User: Which surface does this minibinder cover on its target, a phosphoesterase from the Terrabacteria group?

Target: MKTLLIIADTHMPKRAKNIPSKLEKVLLEGVDLIIHAGDIQTKEMHNKFKQYAGVYAVYGNVDEEQLRQELPLRTIFEIEGVRIGLTHGHGKTKTTQKRALELFDVDQVDVIIYGHSHIPVVKKVDTIVMFNPGSATDKRRQEKFSFGKMTINEGTFELEHIFYSSKE

Starting binder: SKEEARRRFAALAERVKANEGLSPGAEATYRLISDDEPHAKIRVDRSEIPPETRDREIERAVDFYQRNMPAFLAIFSELQ

In silico complex, binder last:
């Protein structure tokens, strides 16, 4: 069984100088991997997340140049029989969801994790489950901050949104 | 009122239970872990779903999860 923390659009330090306590609690309890769907903002924060666990990350539209050079636009990985596509979903045409979906062939992935919109979403499209964790630090028009958690056990998976009112 | 919110959460829990009977192997649940930490979860066990109906059953559970999220978060806001 693997436990993945799913975050996006943390925009640090611009939107939060410290990791929110609800998110930090999960990090300190321990996870097997951190999945970051982009808009980390700074290399410093990318390195800080790596101190807790291994990180799969992609770049987003506000990530500084060093991150854009180091991180891919998209990636695919497999955990215990579940194929995961990861991207941010930024761009100029269509919806965020459509941009994320179009980066993958339907037969490559079981789950697509994306960000950019800051909207927590789960949606089924064809054979794919699409998941946006929302933002842990920048809720925009959402009433709550959020992040995700995924557990995988031999092809069974759970996707979870965790909500909270304060980013402290 | 907190009593009204608890009754609405009980009603949501009954809708969740009814939906589980419609989508075996794909389930949505809602939990209040603490006063300030609502959780929403979807579980997918592909081995429990016949291949010919798998996408439909997963879609039903996912749609249920997404449709009921606003009511769940409203309940949480009233319990604070």
């Amino acid at each position: 069984m693997k436990t993945l923390l799913i975050i996006a659009d943390t925009h640090m330090p611009k939107r939060a100088k410290n990791i929110p306590s609800k998110l930090e609690k999960v990090l300190l309890e321990g996870v097997d991997l951190i999945i970051h769907a982009g808009d980390i903002q700074t290399k410093e924060m990318h390195n800080k997340f790596k101190q807790y666990a291994g990180v799969y990350a992609v770049y987003g539209n506000v990530d500084e140049e060093q991150l854009r050079q180091e991180l891919p636009l998209r990636t695919i990985f497999e955990i215990e029989g579940v194929r995961i596509g990861l991207t941010h979903g930024h761009g100029k045409t269509k919806t965020t969801q459509k941009r994320a979906l179009e980066l993958f062939d339907v037969d490559q992935v079981d789950v697509i994790i994306y960000g950019h919109s800051h909207i927590p979403v789960v949606k089924k499209v064809d054979t794919i489950v699409m998941f946006n964790p929302g933002s842990a630090t920048d809720k925009r028009r959402q009433e709550k901050f959020s992040f995700g958690k995924m557990t995988i056990n031999e092809g069974t998976f759970e996707l979870e949104h965790i909500f909270y009112s304060s980013k402290e | 009122s907190k009593e009204e919110a608890r009754r609405r959460f009980a009603a949501l829990a009954e809708r969740v239970k009814a939906n589980e009977g419609l989508s075996p192997g794909a389930e949505a649940t809602y939990r209040l872990i603490s006063d300030d930490e609502p959780h929403a979860k979807i579980r997918v066990d592909r081995s429990e779903i016949p291949p010919e109906t798998r996408d439909r059953e997963i879609e039903r559970a996912v749609d249920f999860y997404q449709r009921n999220m606003p009511a769940f978060l409203a309940i949480f806001s009233e319990l604070q």

Model: It covers a sheet edge and the face beside it. The binder's second strand pairs with target Phe157 to Phe163, while its second helix lies across target Val122, Lys124 and Phe163. All structures and binding outcomes here are computed, not measured.

User: What's the likely effect of aspartate in place of binder Val44?

Model: Likely a large loss in binding. Valine, in the pairing strand, packs against target Phe157 and shares a backbone hydrogen bond with it. Aspartate yields no reliable pose, plausibly because burying a charge there is costly.

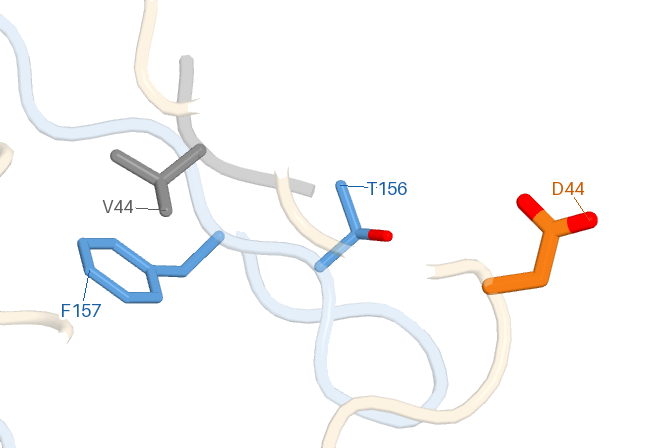
Aspartate in place of Val44, overlaid on the earlier pose near target Thr156 and Phe157, with the old side chain gray, the new orange and target residues blue. Dashes in these pictures mark polar contacts in a single prediction; the description keeps to bonds found in a majority of the models.

User: State whether lysine in place of binder Arg43 is favourable or unfavourable for binding.

Model: Neither; the prediction is neutral. Both side chains rest on target Thr156 and Glu158. Lysine loses arginine's salt bridge to Glu158, suggesting that this bridge is dispensable.

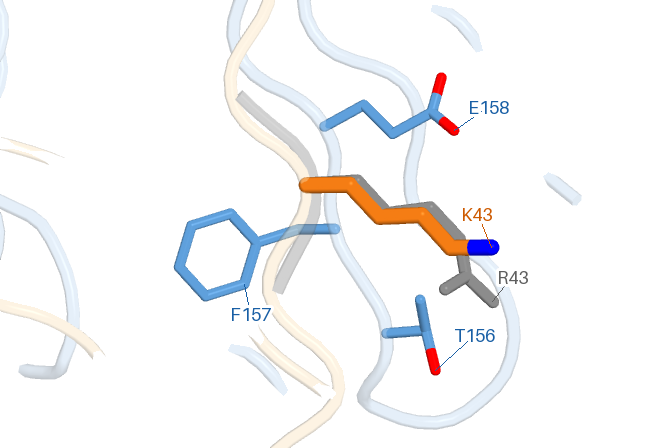
Lysine in place of Arg43, beside target Thr156, Phe157 and Glu158.

User: Could you help me understand how glutamate in place of binder Ile33 affects recognition of the target?

Model: Predicted recognition improves, making this the best design so far. Neither residue, in the first strand, touches the target steadily, so the effect may be indirect. Binder Asp36 gains a hydrogen bond to the backbone of target Ser165, and binder Asp55 no longer sits near the like charge of target Asp126.

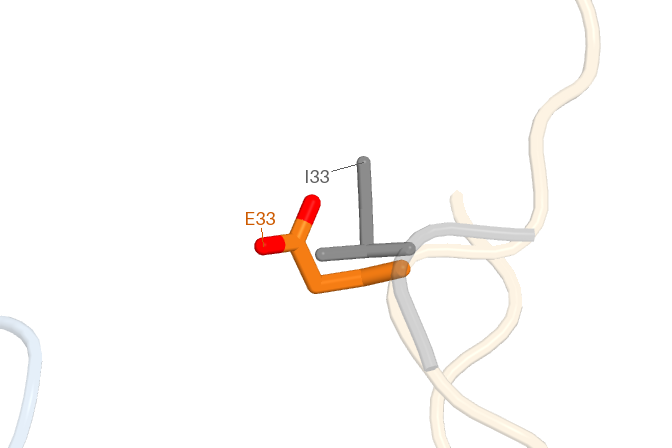
Glutamate in place of Ile33, with no target residue close enough to draw.

User: With Glu33 carried forward, is isoleucine in place of binder Val44 likely to strengthen binding?

Model: No, it's probably neutral, so valine stays. Isoleucine keeps the backbone bond and packing with target Phe157, as suits another branched, nonpolar side chain.

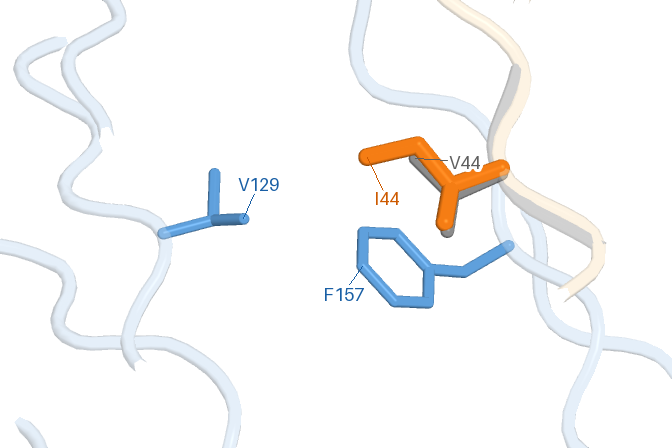
Isoleucine in place of Val44, beside target Val129 and Phe157.

User: What's the likely effect of glutamine in place of binder Ile42?

Model: Likely a large loss in binding. Isoleucine pairs its backbone with target Leu159 and packs against that residue, whereas this variant has no convincing placement. A polar amide presumably suits that greasy contact poorly.

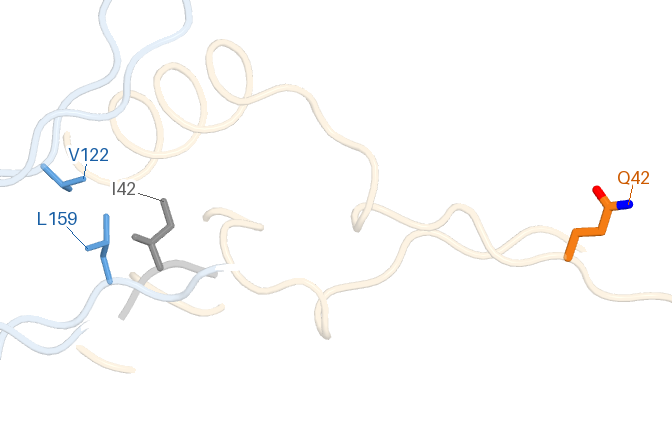
Glutamine in place of Ile42, overlaid on the earlier pose near target Val122 and Leu159.

User: Is glutamate in place of binder Val44 favourable or unfavourable?

Model: Strongly unfavourable, by prediction. The backbone bond and packing with target Phe157 survive, so the contacts alone don't explain it. With aspartate also faring badly and isoleucine tolerated, the likely problem is charge in a nonpolar spot.

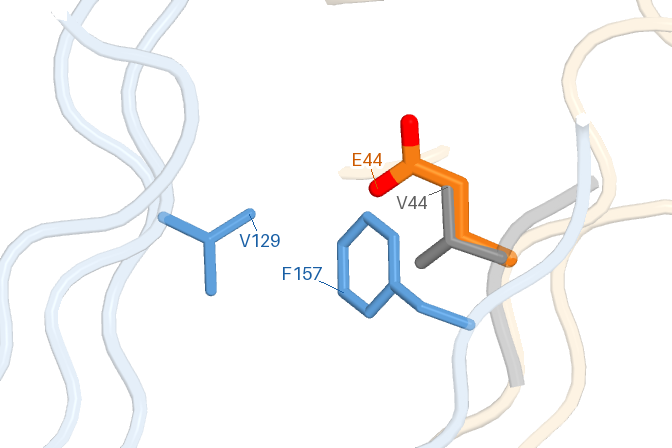
Glutamate in place of Val44, beside target Val129 and Phe157.

User: I wonder how histidine in place of binder Arg46 affects recognition.

Model: Predicted recognition suffers. From the loop after the pairing strand, arginine forms a salt bridge with target Asp110. Histidine trades that for a backbone hydrogen bond with target Gly155. Being shorter and mostly uncharged, it probably cannot replace the ionic contact.

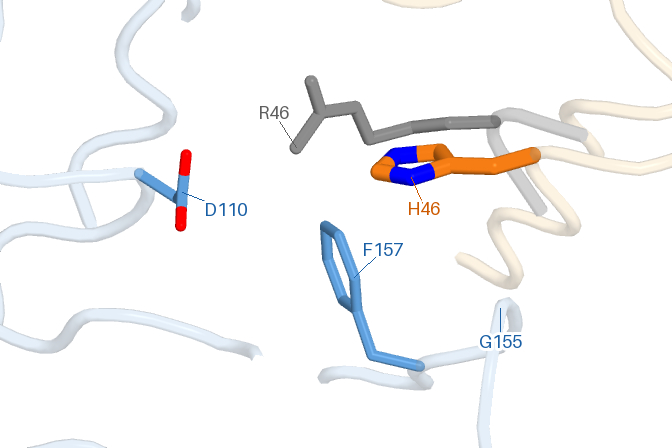
Histidine in place of Arg46, beside target Asp110, Gly155 and Phe157.

User: Is tyrosine in place of binder Asp36 likely to strengthen binding?

Model: No, it probably weakens it. This loop aspartate forms a salt bridge with target Lys144 and hydrogen bonds with target Ser165. Tyrosine makes no lasting contact, and binder Glu37 stops packing on target Ile162. Those losses may account for the drop in this design.

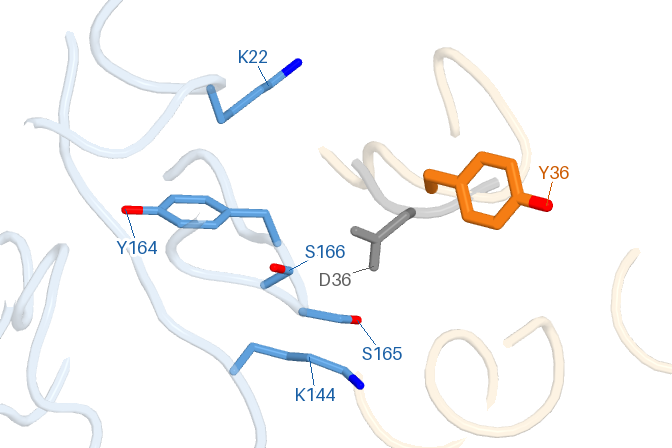
Tyrosine in place of Asp36, near target Lys22, Lys144 and Ser165.

User: What's the likely effect of methionine in place of binder Ile58?

Model: Likely a loss in binding. Both residues pack against target Lys124 from the second helix, so the contacts offer no clear reason. Perhaps the longer, more flexible chain fits less snugly.

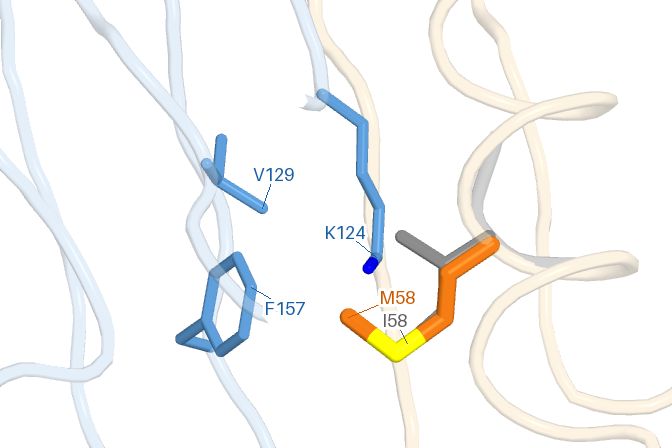
Methionine in place of Ile58, beside target Lys124, Val129 and Phe157.

User: State whether tyrosine in place of binder Glu59 is favourable or unfavourable.

Model: Neither; it looks neutral in the prediction. Glutamate lies against target Lys124 without a salt bridge, and tyrosine lies there too, so this helix position seems not to need its charge.

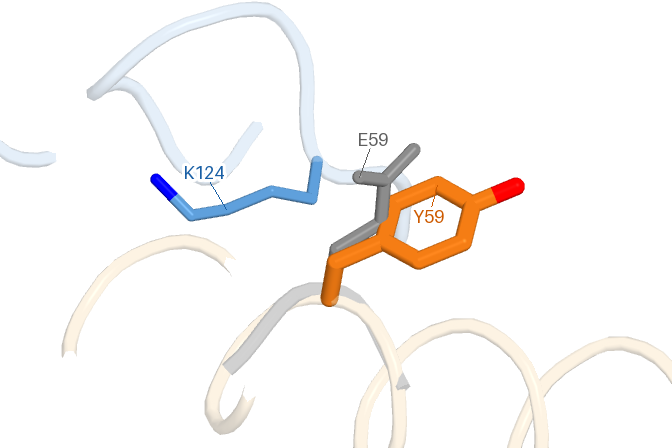
Tyrosine in place of Glu59, beside target Lys124.

User: Help me understand what tyrosine in place of binder Arg31 does to recognition.

Model: Predicted recognition is essentially the same. In the first strand, arginine's salt bridge with target Glu160 gives way to a hydrogen bond from tyrosine, while binder Glu37 gains a bridge to target Lys25. These changes may offset each other.

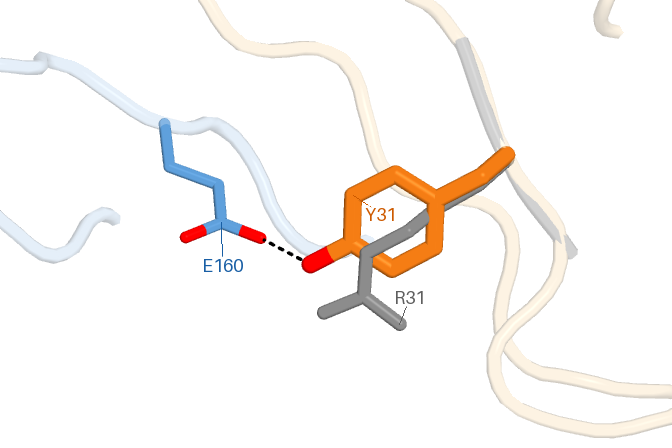
Tyrosine in place of Arg31, beside target Glu160.

User: Is lysine in place of binder Ile42 likely to strengthen binding?

Model: No, it probably weakens it greatly. Isoleucine packs and pairs with target Leu159, but lysine, like glutamine, leaves no dependable pose. Together they suggest that this position needs a hydrophobic side chain.

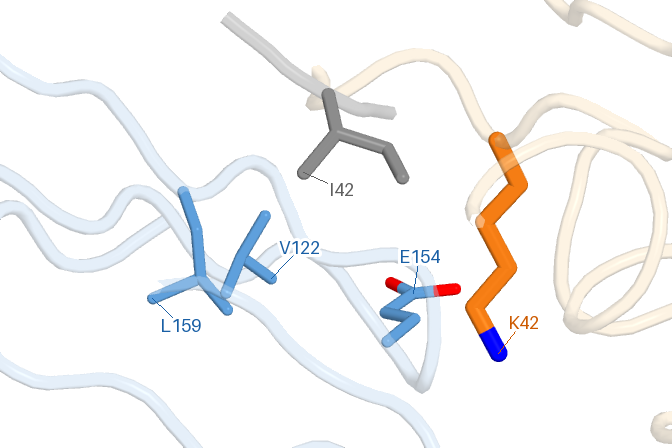
Lysine in place of Ile42, overlaid on the earlier pose near target Val122, Glu154 and Leu159.

User: What's the likely effect of aspartate in place of binder Glu37?

Model: Likely no real change in binding. At the start of the pairing strand, the shorter acid keeps the salt bridge with target Lys22 but stops packing on target Ile162. Binder Asp36 also loses its hydrogen bonds to target Ser165, apparently at little cost.

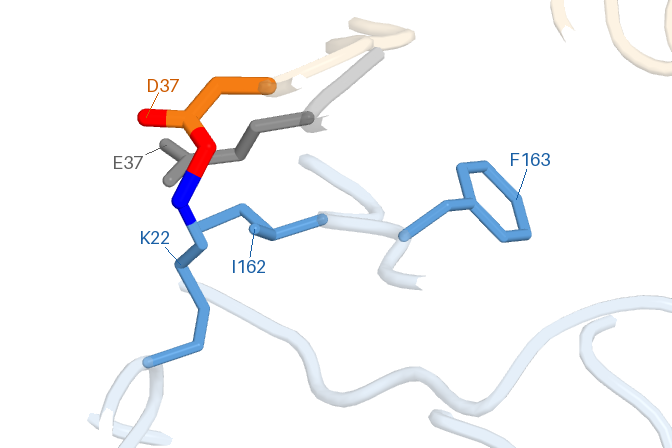
Aspartate in place of Glu37, beside target Lys22, Ile162 and Phe163.

User: Is methionine in place of binder Pro38 favourable or unfavourable?

Model: Strongly favourable, by prediction, and this variant becomes the best design so far. Both residues pack on target Phe163 and share a backbone hydrogen bond with it. Methionine may cover the ring better, and removing proline may let the strand relax. Nearby, binder Asp36 gains a salt bridge with target Lys22, and binder Glu37 with target Lys25, although binder Arg31 loses its bridge to target Glu160.

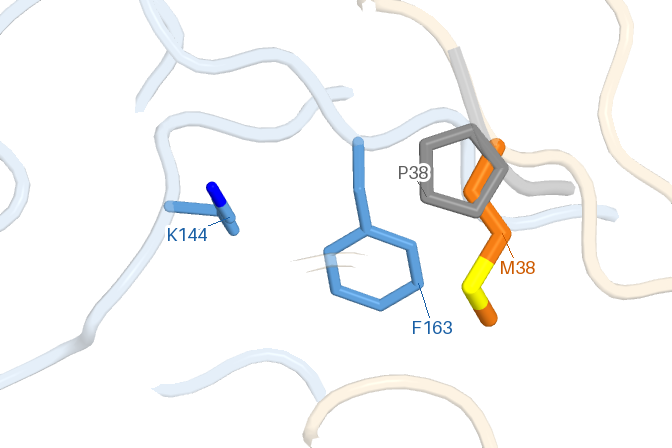
Methionine in place of Pro38, beside target Lys144 and Phe163.

User: With Met38 carried forward too, how does valine in place of binder Ile58 affect recognition?

Model: Predicted recognition is essentially unchanged. Valine still packs on target Lys124, though salt bridges from binder Glu37 to target Lys22 and binder Arg46 to target Asp110 drop out. Given methionine's result, compact branched side chains seem to suit this position.

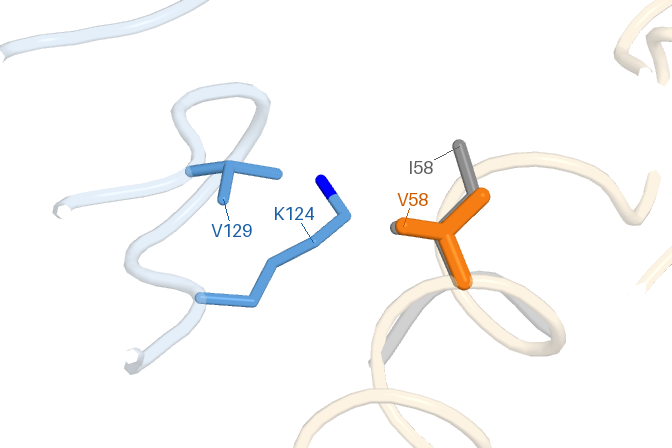
Valine in place of Ile58, beside target Lys124 and Val129.

User: Is tryptophan in place of binder Asp36 likely to strengthen binding?

Model: No, it's probably neutral. The salt bridge to target Lys22 goes, as does binder Glu37's, and tryptophan only grazes target Lys22 and Phe163 to Ser165. Tyrosine hurt here, but in a design with Pro38 and different Asp36 contacts, so aspartate's value may depend on its surroundings.

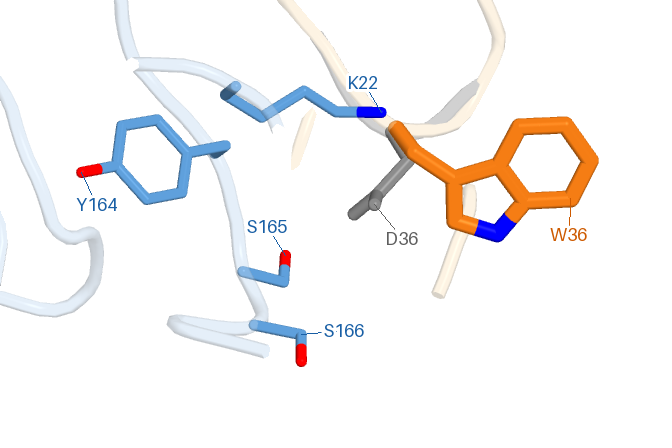
Tryptophan in place of Asp36, near target Lys22, Tyr164 and Ser165.

User: Which design comes out best overall?

Model: The one with glutamate in place of Ile33 and methionine in place of Pro38. It has a confidently modelled interface and is predicted to bind far better than the start.

Final binder: SKEEARRRFAALAERVKANEGLSPGAEATYRLESDDEMHAKIRVDRSEIPPETRDREIERAVDFYQRNMPAFLAIFSELQ

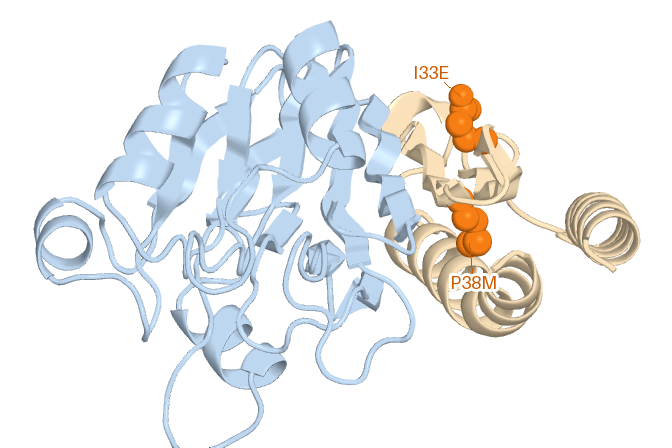
The final complex, with the target pale blue, the binder pale orange and side chains changed from the start as orange spheres.

User: So what does this target want from a binder?

Model: The predictions favour a strand paired along target Phe157 to Phe163 and backed by nonpolar side chains: methionine at binder position 38 against Phe163, isoleucine at 42 against Leu159, and valine or isoleucine at 44 against Phe157. They also favour isoleucine or valine at 58 against target Lys124, arginine at 46 near target Asp110, and glutamate at 33, away from direct contact. Binder positions 31, 37, 43 and 59 tolerate the replacements tried, and several surface salt bridges come and go with little apparent effect. Aromatic rings at 36 bring no predicted gain, and methionine at 58 or histidine at 46 is disfavoured. Above all, the predictions argue against polar or charged side chains at 42 and acidic ones at 44.